# Tuning a minibinder against a Blautia immunoglobulin-like domain

The surface this binder covers is a patch of loops and neighboring strands, where exposed aromatic and methionine side chains sit among polar and acidic ones. It belongs to an immunoglobulin-like domain-containing protein from Blautia sp., and the sequence here may be just one domain of it. All structures and binding outcomes below are computed, not measured.

Target sequence: MDLQRKSKHFLPNFPPEFVLNEENWGIILTAENITSTTLTLVCTQSGGEPTGELETGSWFILEKWTQEVGWEEVQYIKEKNDLQWTMETYSIPVEDTVKWEINWTNIYEKLSSGKYRIGKEIMDFRKAGNYDTAIYYAEFGKE

Starting binder, a helical minibinder of 71 residues: SRLEELRRLARAALNAPGGLARRLGRALREILEEEGIPEEPDPSATADELAEWAEEHGIIEPVIEAIRALQ

At the outset, the end of binder helix 1 and the loop before helix 3 lie along the target loop around W85 and M87, while helix 2 reaches across to the strands carrying E55, M123, F125 and Y131. Each design mutates the best sequence so far, which we call the parent sequence.

## 1. Positions 23 and 43

With R to E at position 23 and P to S at position 43, the binder is predicted to underperform the parent sequence. In helix 2, R23 lies against target M123 and Y131 and hydrogen-bonds to the tyrosine. The glutamate still touches Y131, but leaves M123 for A128 and the backbone of G129. In the loop, serine moves the backbone hydrogen bond at 43 from target M87 to E88. The whole binder shifts, and its L14 loses a backbone bond to target W85. Either mutation could be responsible.

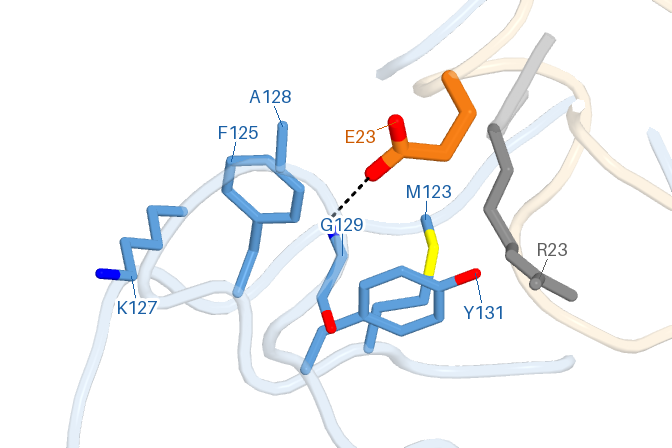
R to E at position 23 near target M123, A128, G129 and Y131, with the old side chain gray, the new one orange and target residues blue. Only one of the repeated predictions is pictured each time, with dashes for its possible hydrogen bonds; the text goes by what most predictions agree on, which may be fewer bonds.

## 2. Positions 18 and 24

For G to Q at position 18 with L to R at position 24, the model expects binding to fall sharply. Loop residue G18 only grazes target W59 and E121, while L24 in helix 2 rests on target M87. The variant cannot be placed reliably. Putting a charge against methionine is a plausible cost, but so is losing a flexible loop glycine.

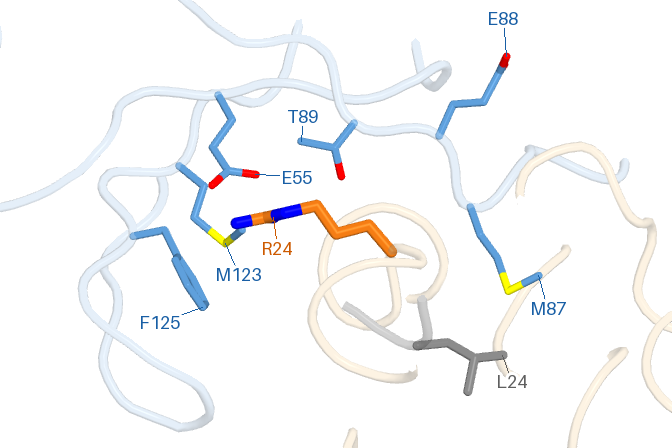
L to R at position 24, with the variant laid onto the earlier design's pose near target M87, E88 and T89.

## 3. Position 16

The predicted outcome of A to F at position 16 is a large loss of binding. This loop alanine just brushes target W59 and W85. An aromatic ring might seem a natural partner for tryptophans, yet the phenylalanine finds no consistent contact. So little contact is lost that the cause is unclear; the loop may not accommodate the bulk.

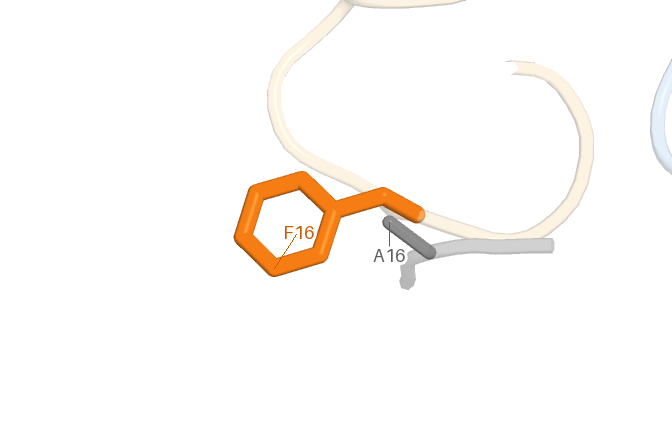
A to F at position 16, with no target residue close enough to be drawn.

## 4. Positions 16 and 47

Introducing A to P at position 16 and A to G at position 47 greatly decreases predicted affinity. Proline does make fuller contact than alanine, meeting target W59 and E121. In helix 3, however, the backbone bond from A47 to target Q84 gives way to a glancing touch. The binder shifts, and the bond between its L14 and target W85 disappears again. A stiffer loop or a looser helix could be the cause.

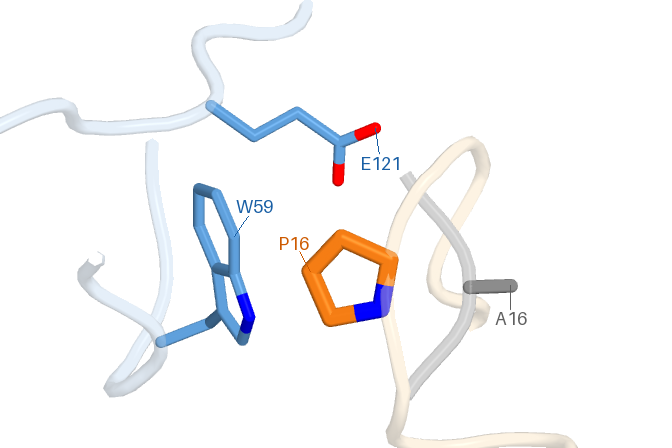
A to P at position 16 beside target W59 and E121, with the old binder laid onto the new pose.

## 5. Positions 30 and 50

With E to K at position 30 and L to F at position 50, modelled binding comes out far weaker than for the parent sequence. E30 in helix 2 contacts target A128, and L50 in helix 3 contacts target M87. No dependable pose emerges. The ring may crowd the space around M87, though the charge reversal cannot be excluded.

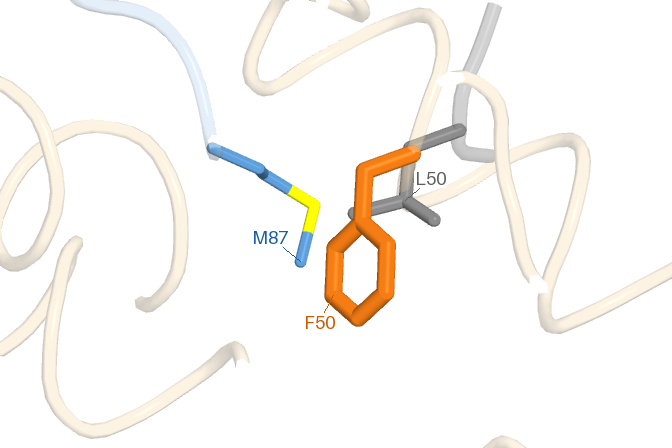
L to F at position 50 beside target M87.

## 6. Position 17

After W replaces P at position 17, predicted affinity is much diminished. The loop proline sits against target W59, a favorable pairing of a rigid aliphatic ring with an aromatic face. Tryptophan instead reaches target N13, F14 and P15, and these new neighbors apparently do not make up for the old arrangement.

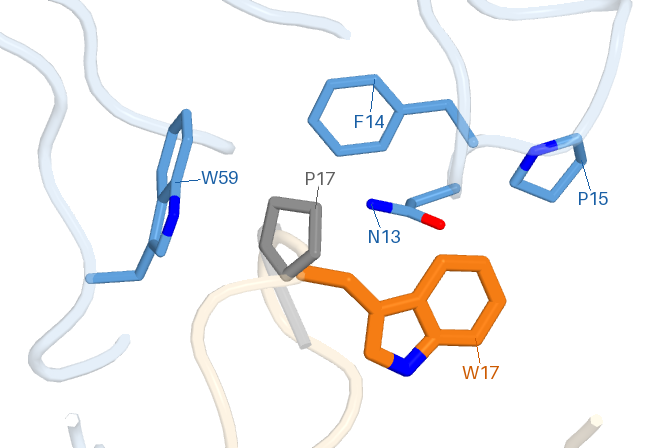
P to W at position 17, with target N13, F14, P15 and W59.

## 7. Positions 14 and 30

Given L to V at position 14 and E to H at position 30, the binder is predicted to fall far short of the parent sequence. L14, in helix 1, leans on target Q84 and pairs its backbone with that of W85, while E30 meets target A128. The model cannot settle on a placement, so we cannot tell what becomes of either contact.

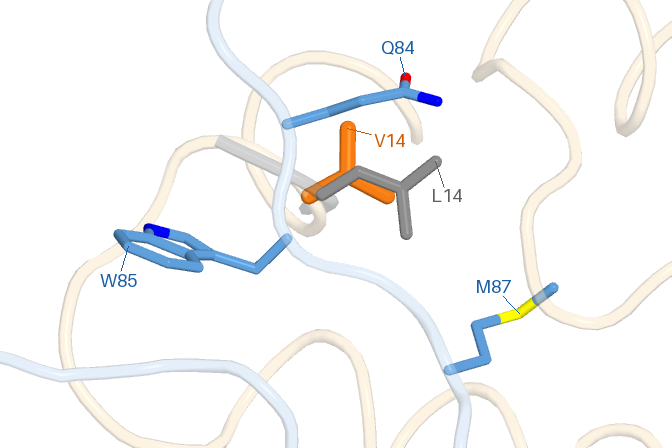
L to V at position 14 near target Q84, W85 and M87.

## 8. Position 17

For P to I at position 17, the model expects a steep drop in binding. Isoleucine is hydrophobic and much smaller than tryptophan, yet the binder has no trustworthy pose, whereas with proline it rests on target W59. Both replacements remove the proline ring, which suggests that its fit to W59, or its restraint of the loop, matters more than hydrophobicity alone.

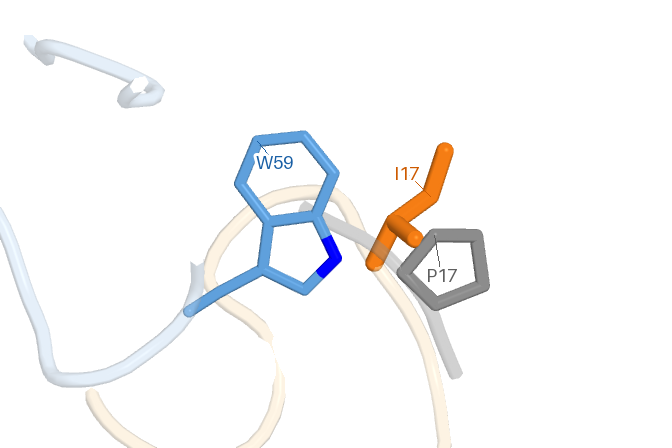
P to I at position 17 beside target W59.

## 9. Position 14

The computed outcome of L to V at position 14, now alone, is a large loss of binding. This mutation would therefore suffice to explain design 7. Valine keeps the contact with target Q84 and the backbone bond to W85, and only the bond from binder N15 to the target K80 backbone goes. That hardly accounts for the effect. Valine's shorter reach and poorer fit in a helix may contribute.

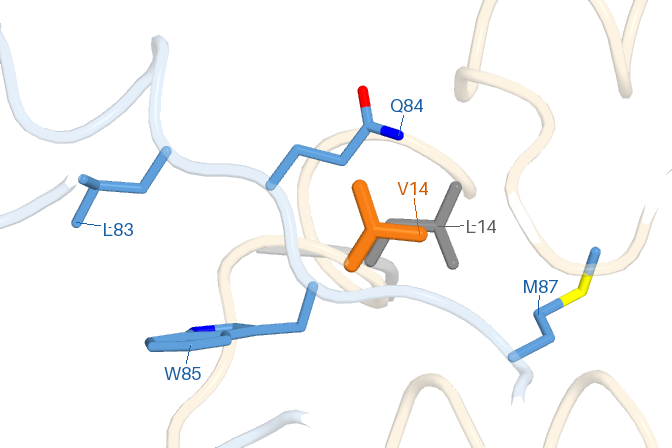
L to V at position 14 alongside target L83, Q84, W85 and M87.

## 10. Position 50

Introducing L to I at position 50 increases predicted affinity. Both isomers contact target M87 from helix 3, and the binder actually gives up the contact of S44 with target T86 and the backbone bond of A47 to target Q84. The contacts do not explain the gain, although isoleucine's branching may fit the methionine better. This design becomes the parent sequence.

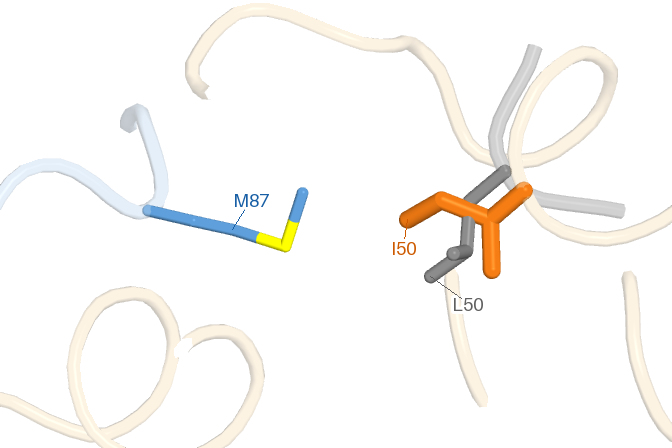
L to I at position 50 beside target M87.

## 11. Position 26

With R to H at position 26, predicted binding is about equal to that of the parent sequence. From helix 2, arginine forms a salt bridge with target E55 and lies against F125. Histidine keeps the F125 contact and offers E55 a hydrogen bond, so a full positive charge seems dispensable. Binder N15 loses its bond to target K80 here too, with no net cost. The parent keeps R26.

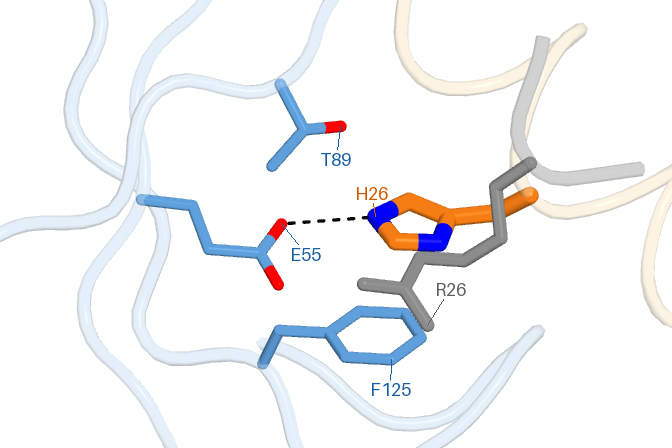
R to H at position 26 near target E55, T89 and F125.

## 12. Positions 14 and 15

After L to R at position 14 and N to S at position 15, predicted affinity is lower than the parent's. Arginine preserves leucine's contacts, reaches target M87 and adds a hydrogen bond to the W85 backbone. Next door in helix 1, N15 bonds to the target backbone at K80, N81 and L83, but the shorter serine only skims the loop. That loss is a tempting explanation, though this design does not isolate it.

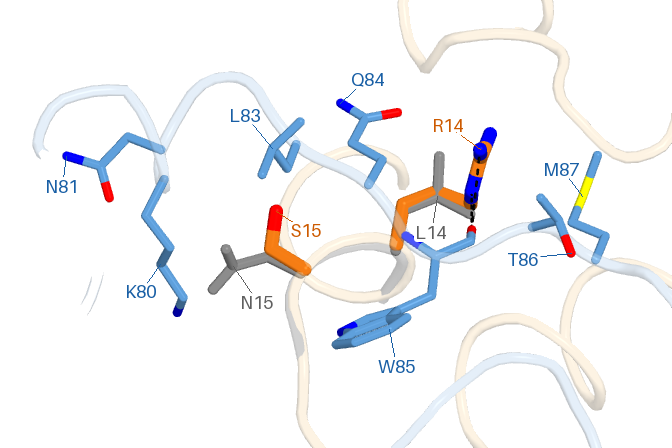
L to R at position 14 and N to S at position 15, along the target loop from K80 to M87.

## 13. Positions 21 and 30

Carrying A to R at position 21 and E to R at position 30, the binder is predicted to perform far below the parent sequence. Both sites are in helix 2, where A21 nestles against target W85 and E30 now only grazes A128. No reliable pose is found. An alanine that close to tryptophan probably leaves little room for arginine, but the change at 30 may also count.

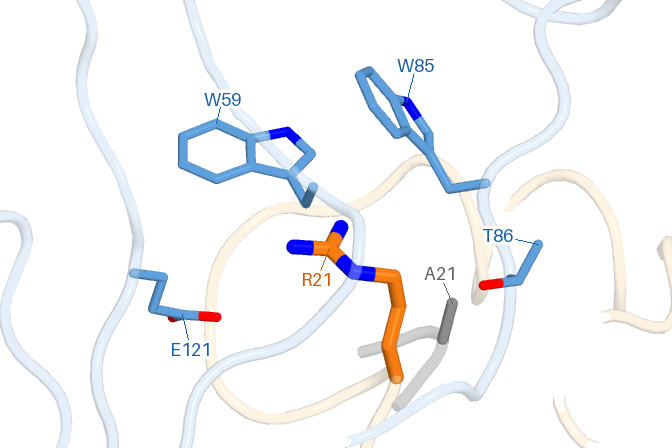
A to R at position 21 near target W59, W85, T86 and E121.

## 14. Positions 24 and 30

For L to I at position 24 with E to M at position 30, the model expects binding to hold. Isoleucine maintains leucine's contact with target M87, methionine sits more fully against target A128, and binder A47 regains its backbone bond to Q84. Unless the effects cancel, both sites tolerate these nonpolar replacements. Neither is carried forward.

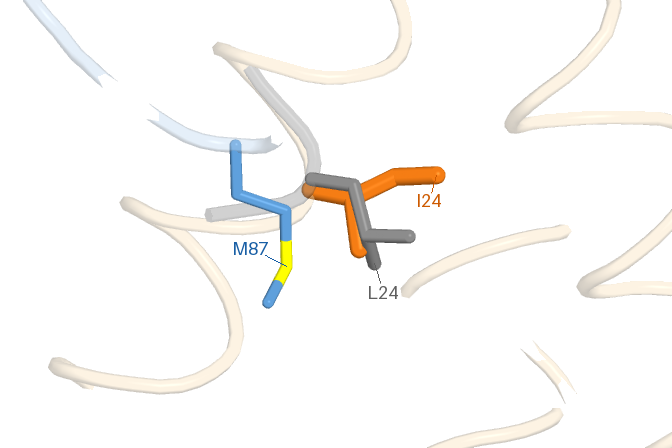
L to I at position 24 beside target M87.

## 15. Positions 15 and 22

The predicted outcome of N to Q at position 15 with R to M at position 22 is a gain in binding. Glutamine keeps the bond to the target L83 backbone, gives up those to K80 and N81, and lies against Q84. In helix 2, methionine loses arginine's salt bridge to target E55 but covers the same T56, G57, T89 and M123, a patch that may prefer an uncharged chain. Binder L14 also reaches target M87, and A45 gains a backbone bond to Q84. The credit cannot be divided, and both mutations enter the parent sequence.

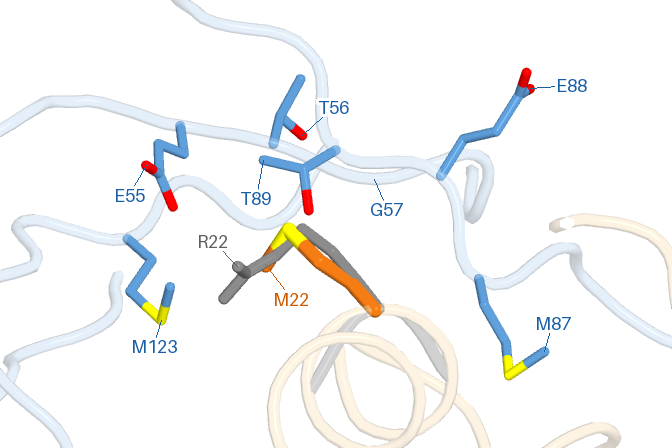
R to M at position 22 among target E55, T56, G57, T89 and M123.

## 16. Position 14

Introducing L to R at position 14 by itself decreases predicted affinity. Arginine retains the contacts with target Q84 and M87 and the backbone pairing with W85, and again adds a bond to the W85 backbone. However, binder Q15 and A45 lose their interactions with Q84. The long, charged side chain may unsettle its neighbors, so serine need not have been the only problem in design 12.

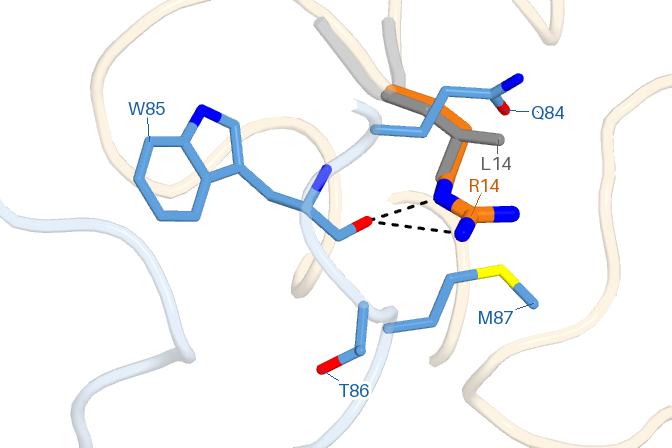
L to R at position 14 alongside target Q84, W85, T86 and M87.

## The final design and what the target favors

The best sequence is design 15, which combines N to Q at position 15, R to M at position 22 and L to I at position 50. It is predicted to bind far better than the starting binder, with a confidently modelled interface.

Final binder: SRLEELRRLARAALQAPGGLAMRLGRALREILEEEGIPEEPDPSATADEIAEWAEEHGIIEPVIEAIRALQ

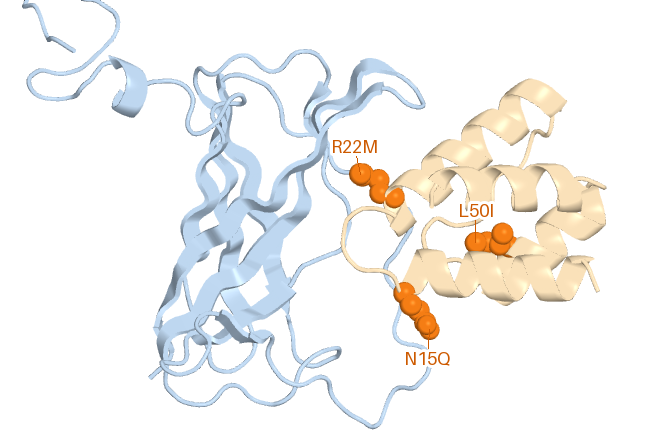
The whole final complex, with the target pale blue, the binder pale orange and side chains that differ from the start as orange spheres.

The predictions favor a binder that follows the target loop with backbone hydrogen bonds, from L14 to W85, P43 to M87 and A45 to Q84, and surrounds target M87 with aliphatic side chains: L14, L24, L28 and I50. Leucine beats valine and arginine at 14, isoleucine beats leucine at 50, and either isomer appears acceptable at 24. The target tryptophans are best met by compact residues, with P17 on W59 and A21 on W85, and position 16 does best as alanine.

Methionine at 22, across target T56, G57, T89 and M123, is favored in combination with glutamine at 15. Toward the strands, the best design keeps G19 bonded to target E121 and R23 engaging E121, M123 and Y131. Position 26 accepts arginine or histidine against target E55 and F125, and position 30 appears to tolerate glutamate or methionine.

The predictions argue against a bulky residue at 16 and against replacing proline at 17. More tentatively, since these mutations came in pairs, they discourage arginine at 21 or 24, glutamate at 23 and phenylalanine at 50. An extra hydrogen bond or contact does not by itself improve predicted binding on this surface.